# A minibinder against a helical face of a DUF3293 protein

The surface this binder covers is formed by two helices of the target, a DUF3293 domain-containing protein, and the loops beside them. Aliphatic and aromatic side chains make up a hydrophobic patch, with charged and polar residues around it. The binder is a 66-residue miniprotein that presents two helices to this face. All structures and binding outcomes here are computed, reflecting how good the predicted interface looks, and none has been checked by experiment.

Target sequence: MHQQRNLAKVNAALQTAYEQAIYEVYYGQETIKIYIGEYCRPLDYLIAKCDYAPRSLTNRPTWALITAANPYSKPLSELENQQRQQKLIEYLQELPWSWLDAVGKDRTGVWTPEPSLLILGIDRFEAIAIGQKFEQNALVYGELNQPAELQWL

Starting binder: SEIFLDLPGTTFKVPEDVDRKVLKLLQLLVEVFNKKEGTTEEDLKEFVEGLREYAKKYGVDLERVN

Backbone model:
Amino acid sequence: MHQQRNLAKVNAALQTAYEQAIYEVYYGQETIKIYIGEYCRPLDYLIAKCDYAPRSLTNRPTWALITAANPYSKPLSELENQQRQQKLIEYLQELPWSWLDAVGKDRTGVWTPEPSLLILGIDRFEAIAIGQKFEQNALVYGELNQPAELQWL
Amino acid sequence: SEIFLDLPGTTFKVPEDVDRKVLKLLQLLVEVFNKKEGTTEEDLKEFVEGLREYAKKYGVDLERVN
């Protein structure tokens, strides 16, 4: 895919910020925390127990955490980001995936938390396209029982 | 009522019986590629190969018409 172009779009500070972020996913009363490069056993358990493959197209144990907020990492107001989150939600309703509410957080408190969605059953090619449509620099991608990965767009 | 996926110098016809959600996914992939600036002929070749592979996973053979 676009390896050279992705590398040209990354700078060290932005990479560090995304890699050090905490990605929280909300399921019922539980908060599941995802860290880049680490296994997320609570999420693995959720995915293994849930029948989320009603999409009939493939039964894949993969997921992506995507935000529409702050396109190209340029801050927008909270209202603008709420509007972009709503557009992402509306777009996904025409597609075969389920999702959970999520947020990306900076551990140091420098960023305002970014509203996000954890999309179940989406593969890497599909996730890249959604992230690019919503003008993002990166997303978090994972497979059942594998470490979470930062996917540059 | 025929549906086409248009890429630079390359057009594919989508079979009429394709599932609507699969069609939306194919259209998304093409839309995103077409909006990128600075794409090369090699980028297009790689994308077309990936798009055909993706479509085949859903039982869709894309027919090139040009």
């Amino acid at each position: 895919m676009h390896q050279q172009r992705n590398l040209a779009k990354v700078n060290a500070a932005l990479q560090t910020a995304y890699e050090q972020a905490i990605y929280e996913v909300y399921y019922g009363q539980e908060t599941i925390k995802i860290y880049i490069g680490e296994y997320c056993r609570p999420l693995d358990y959720l995915i293994a127990k849930c029948d989320y493959a009603p999409r009939s197209l493939t039964n894949r144990p993969t997921w992506a955490l995507i935000t529409a907020a702050n396109p190209y990492s340029k801050p927008l107001s909270e209202l603008e980001n709420q509007q972009r989150q709503q557009k992402l939600i509306e777009y996904l309703q025409e597609l075969p995936w389920s999702w959970l509410d999520a947020v990306g957080k900076d551990r140091t408190g420098v960023w305002t938390p970014e509203p996000s969605l954890l999309i179940l059953g989406i593969d890497r090619f599909e996730a890249i396209a959604i992230g690019q449509k919503f003008e993002q620099n990166a997303l978090v991608y994972g497979e059942l029982n594998q470490p979470a990965e930062l996917q540059w767009l | 009522s025929e549906i086409f996926l248009d890429l630079p110098g390359t057009t594919f016809k989508v079979p009429e019986d394709v599932d609507r959600k699969v069609l939306k996914l194919l259209q998304l992939l093409v839309e995103v590629f077409n909006k990128k600036e600075g794409t090369t002929e090699e980028d297009l070749k790689e994308f077309v190969e990936g798009l055909r592979e993706y479509a085949k996973k859903y039982g869709v053979d894309l027919e090139r018409v040009n």

On the target, Tyr91 and Glu94 lie on one helix, followed by a loop carrying Leu95, Pro96 and Trp97. The other helix supplies Phe125, Glu126, Ala129, Ile130, Gln132 and Lys133, while Leu57, Arg60 and Asp123 sit in nearby loops. The binder's helix 1 spans both target helices, and its helix 2 lies beside target Phe125, Glu126 and Leu57. Each variant is made from, and compared with, the best design so far, which I call the incumbent.

## Helix 1 along the hydrophobic patch

The V32N variant is built from the starting design and is predicted to be much the weaker binder. Binder Val32 rests against target Ala129, Gln132 and Lys133, whereas with asparagine the binder cannot be placed reliably. An amide is probably a poor match for a site made of an alanine methyl and the carbon stems of longer side chains.

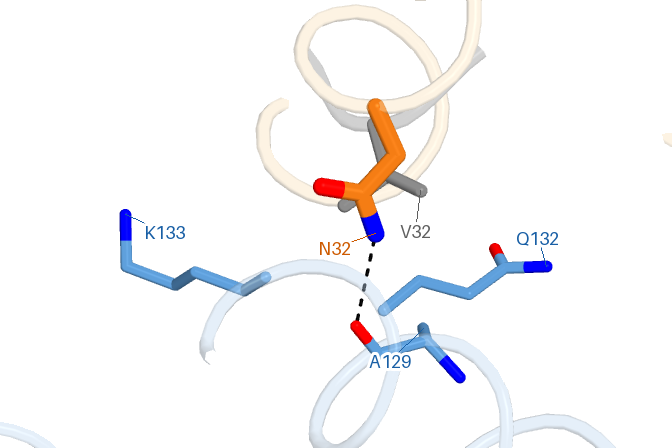
V32N beside target Ala129, Gln132 and Lys133, with the old side chain in gray, the new one in orange and target residues in blue. Here and below, any dashes link polar atoms that lie close in one sampled model; the discussion ignores those that don't recur across predictions.

When it comes to V22G, predicted binding gets worse. Binder Val22 only grazes target Leu57, yet the glycine variant has no well-defined bound position. So slight a contact hardly explains this, and I suspect that glycine's flexibility destabilizes helix 1.

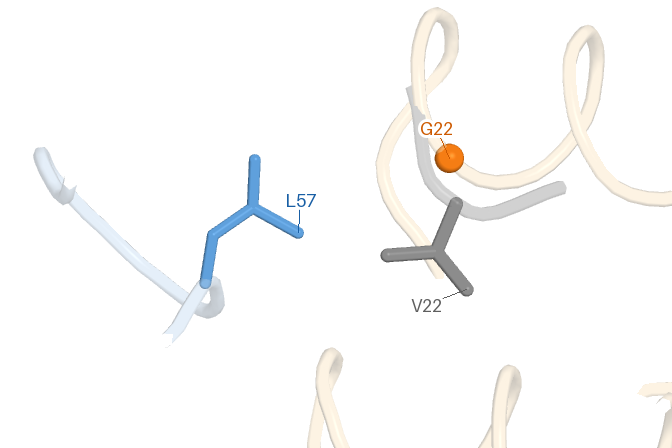
V22G, shown with target Leu57.

Next is L28F, predicted to bind far more loosely than the incumbent. Binder Leu28 nestles among target Tyr91, Ala129, Ile130 and Lys133, bridging the two helices. Phenylalanine is hydrophobic too, but gives no trustworthy complex, which suggests that its larger, rigid ring does not fit the space.

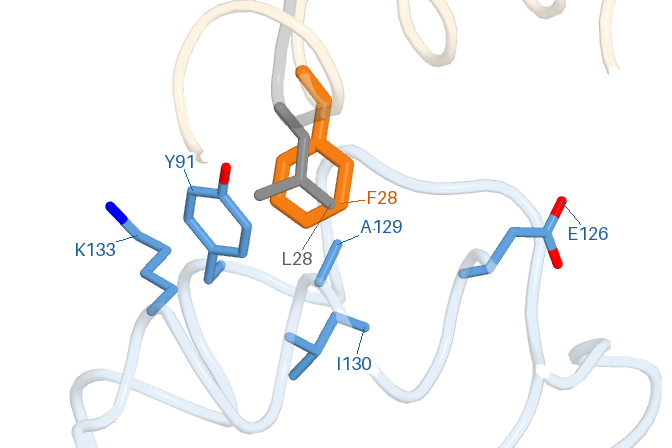
L28F among target Tyr91, Ala129, Ile130 and Lys133.

The L25K variant's computed affinity for the target drops sharply. Binder Leu25 lies against target Leu95, Pro96 and Trp97, and with lysine the binding mode becomes uncertain. The likely cost is burying a charged amine against a nonpolar loop that cannot replace the water it sheds.

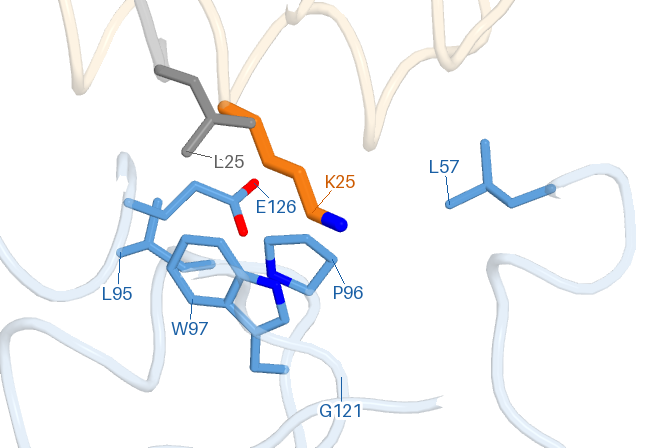
L25K with target Leu95, Pro96, Trp97 and their neighbours.

The binder bearing K21N falls far short of the incumbent in the prediction. Binder Lys21 contacts target Leu95 and Pro96, presumably through its methylene chain, while the asparagine variant finds no convincing placement. A short, polar side chain may lack the nonpolar surface for this job, and asparagine is also a poor helix former.

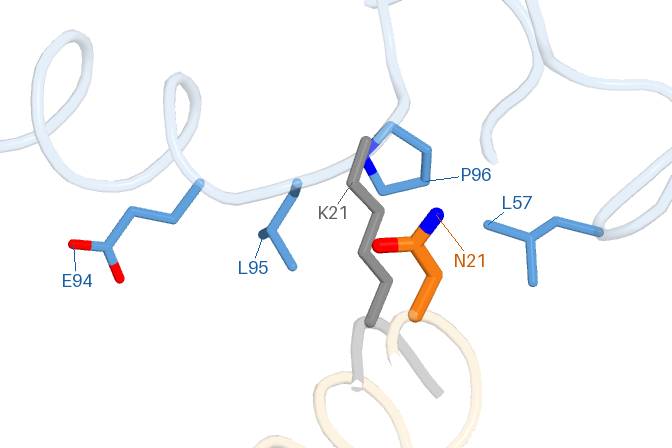
K21N near target Glu94, Leu95 and Pro96.

## The patch and its periphery

After D43S, the binder is expected to bind as before. Neither aspartate nor serine at this helix 2 position keeps a lasting contact with the target, so there is apparently little to gain or lose. The starting design remains the incumbent.

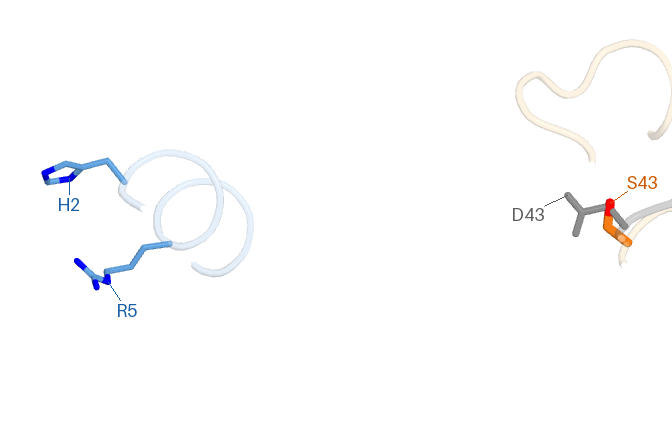
D43S, with target His2 and Arg5 in view.

Made from that incumbent, the L25F variant is modelled as by far the weaker binder. Leucine's fit against target Leu95, Pro96 and Trp97 gives way to a complex too uncertain to interpret. Taken with the lysine result, this suggests that binder position 25 needs a particular size and shape as well as nonpolar character.

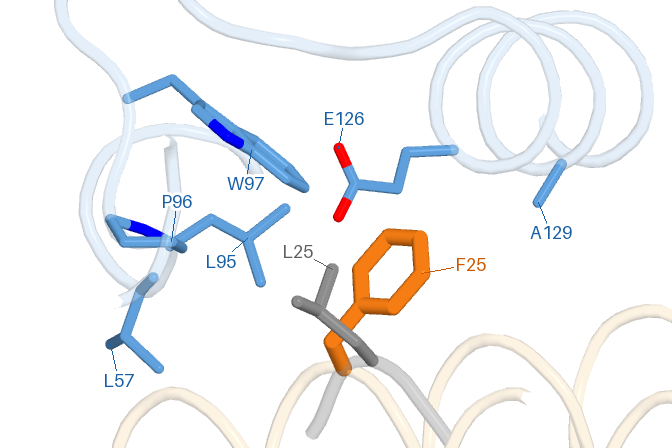
L25F beside target Leu95, Pro96, Trp97 and Ala129.

With V32A, predicted binding gets much worse. Alanine removes the branches that binder Val32 offers to target Ala129, Gln132 and Lys133, and no dependable docking emerges. Since asparagine also fares badly, the site seems to want nonpolar bulk, and more of it than a methyl group provides.

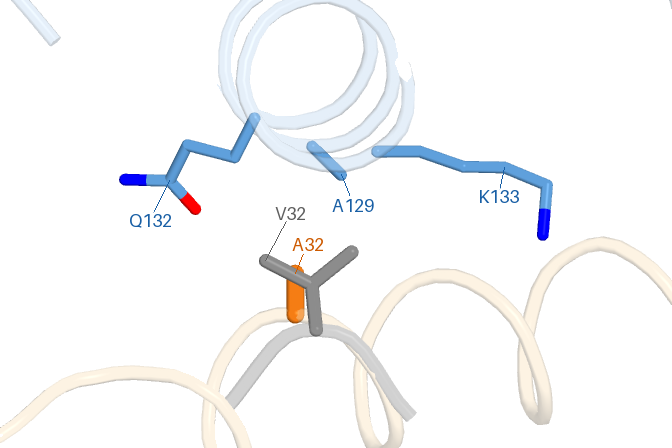
V32A facing target Ala129, Gln132 and Lys133.

Then comes K36L, predicted to be looser than the incumbent. Binder Lys36, in the loop after helix 1, just brushes target Gln132, whereas leucine settles against target His2. The new contact does not explain the decline, though putting a greasy residue in a probably exposed loop may carry a cost.

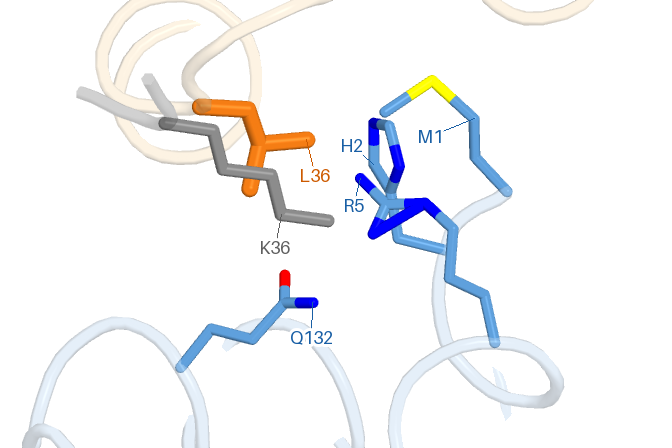
K36L with target Met1, His2, Arg5 and Gln132.

## Around target Phe125 and the neighbouring loops

The L29Q variant's predicted affinity increases greatly. Binder Leu29, on helix 1, leans against target Phe125. Glutamine keeps that contact and adds a hydrogen bond to the backbone of the same residue. That directional bond plausibly fixes the helix in register, and it shows how a polar group can suit a hydrophobic patch when it has a partner. The gain comes despite the loss of the salt bridge between binder Lys24 and target Glu94. L29Q is carried forward as the new incumbent.

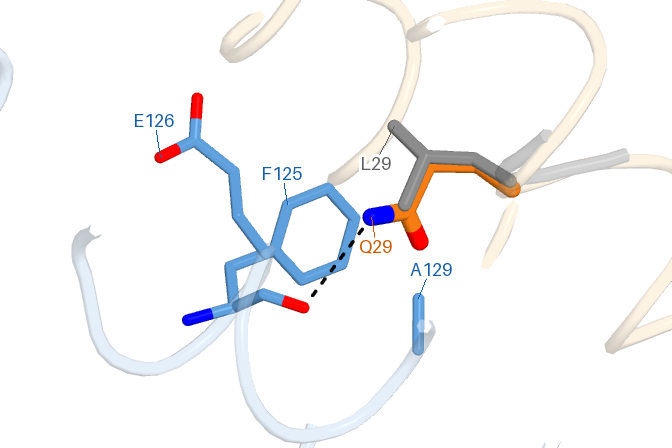
L29Q next to target Phe125, Glu126 and Ala129.

The binder bearing L25F, now on top of L29Q, is predicted to underperform the incumbent by a wide margin. Once again, replacing the leucine that meets the target loop around Leu95 leaves the bound arrangement unresolved. The new hydrogen bond evidently cannot make up for what looks like a poorly fitting ring.

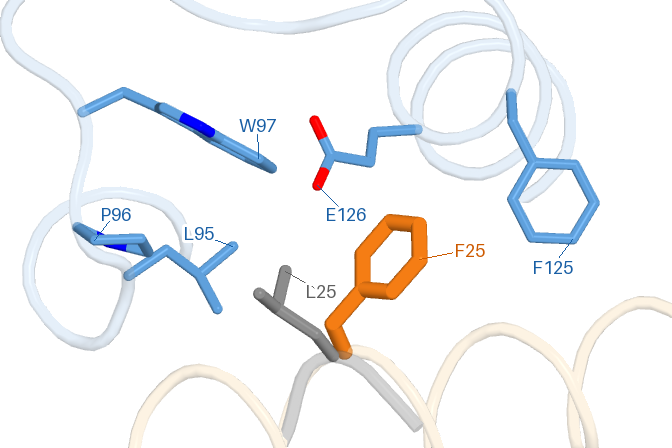
L25F laid onto the earlier design's pose, with target Leu95, Pro96, Trp97, Phe125 and Glu126.

After E53H, the binder is predicted to hold on about as tightly as before. Neither glutamate nor histidine at this helix 2 site engages the target consistently. The salt bridge from binder Lys24 to target Glu94 returns without evident benefit, and the change is not kept.

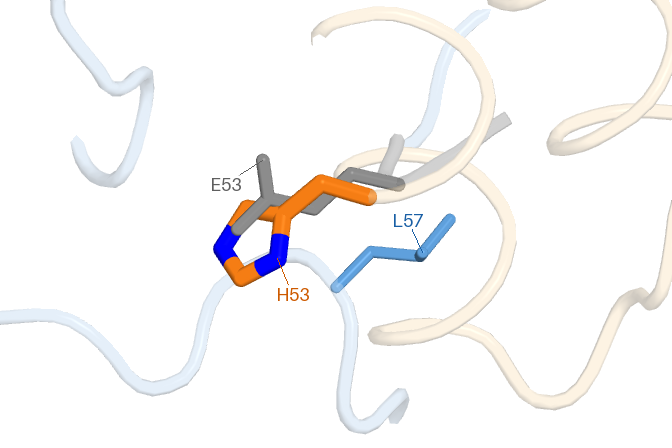
E53H, shown with target Leu57.

The Y58R variant, also built on L29Q, is computed to be a much weaker binder. Binder Tyr58, on helix 2, hydrogen bonds to target Glu126, while arginine forms salt bridges with target Asp123 and Glu126. Locally that looks attractive, but helix 1 loses contacts: binder Lys21 leaves target Glu94, binder Leu25 leaves target Pro96, and binder Gln29 loses its backbone hydrogen bond. My reading is that satisfying the arginine shifts the binder away from more valuable interactions.

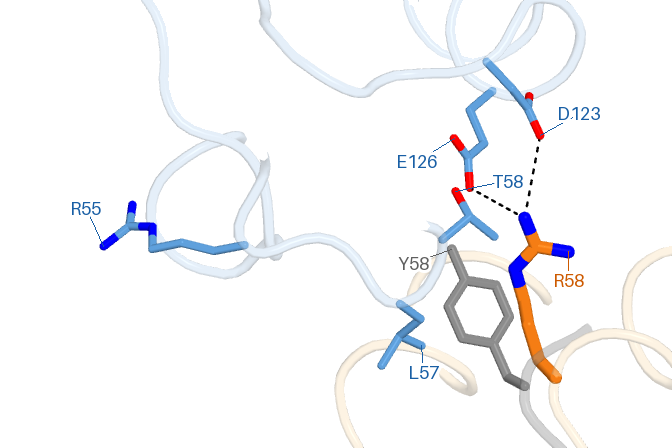
Y58R with target Leu57, Asp123 and Glu126 among the residues drawn.

## The flanks of the binder's helices

As for D43I, predicted binding stays where it was. Isoleucine, like aspartate and serine, makes no persistent contact with the target. Charged, polar and hydrophobic residues all behave alike at binder position 43, and the incumbent keeps its aspartate.

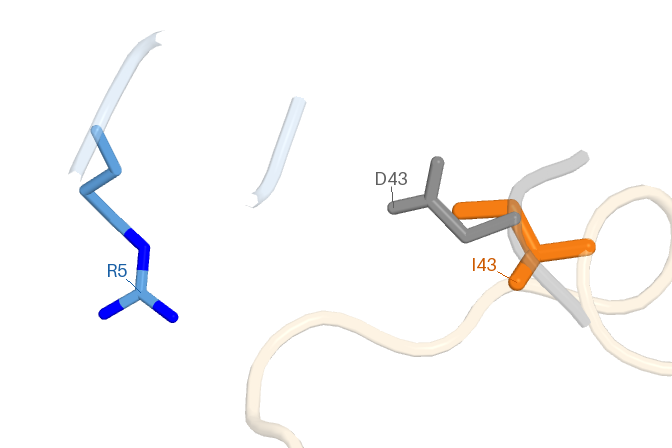
D43I, with target Arg5 in view.

K21V is, by prediction, about indistinguishable from the incumbent. Binder Lys21 here touches target Glu94, Leu95 and Pro96, whereas valine meets target Arg55 and Pro96. Binder Lys24 regains its salt bridge to target Glu94, and binder Leu25 loses touch with target Pro96. Set against asparagine, which was tried before L29Q, this suggests that nonpolar contact matters more at position 21 than positive charge. The lysine stays.

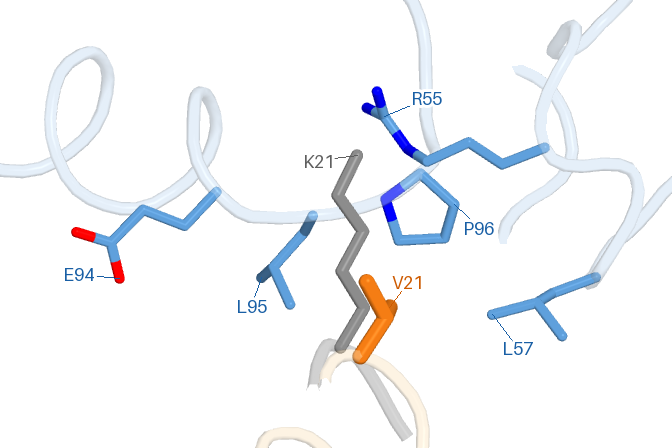
K21V near target Arg55, Glu94, Leu95 and Pro96.

The G50E variant's modelled affinity increases. Binder Gly50, on helix 2, has no stable contact with the target, but glutamate reaches target Phe125, probably using its methylene groups. Binder Phe47 now meets that residue too, binder Tyr58 gains a hydrogen bond to target Arg60, and binder Lys24 again pairs with target Glu94. Replacing glycine may also steady the helix, an effect this variant cannot separate from the added contacts. G50E is kept.

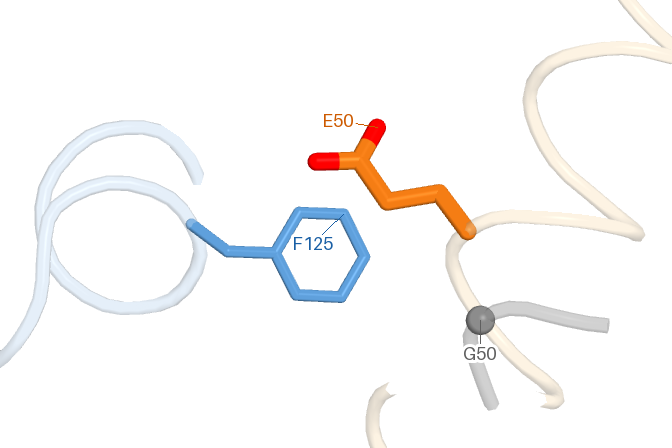
G50E beside target Phe125.

## The interface as a whole

The best design overall is L29Q/G50E, predicted to bind far better than the start and with a confidently modelled interface.

Final binder: SEIFLDLPGTTFKVPEDVDRKVLKLLQLQVEVFNKKEGTTEEDLKEFVEELREYAKKYGVDLERVN

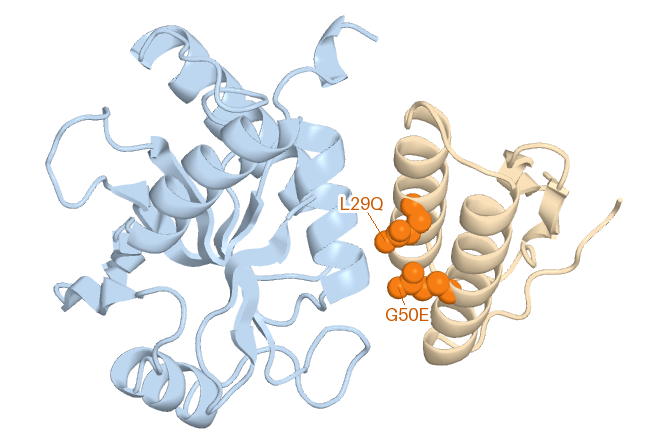
The final complex, with the target in pale blue, the binder in pale orange and the L29Q/G50E side chains as orange spheres.

The predictions favor a binder whose helix 1 carries closely fitted aliphatic side chains: Leu25 against the target's Leu95 to Trp97 loop, Leu28 between the target helices, and Val32 over target Ala129. Position 21 appears to need nonpolar surface toward target Pro96, which lysine or valine can supply. At the edges, binder Glu31 and Lys24 pair with target Lys133 and Glu94 respectively, although neither was changed and the Lys24 bridge comes and goes without tracking the outcome.

Around target Phe125, the predictions favor glutamine at binder position 29 to hydrogen bond with the backbone, and glutamate over glycine at position 50, joining binder Phe47 and Tyr54 against that residue. Tyrosine is preferred to arginine at position 58, opposite target Glu126, while positions 43 and 53 tolerate the substitutions tried.

The changes to avoid in the binder, on these predictions, are phenylalanine at 25 or 28, lysine at 25, asparagine at 21 or 32, alanine at 32, glycine at 22 and leucine at loop position 36. A new contact, even a salt bridge, seems worth having only if the rest of the interface stays seated.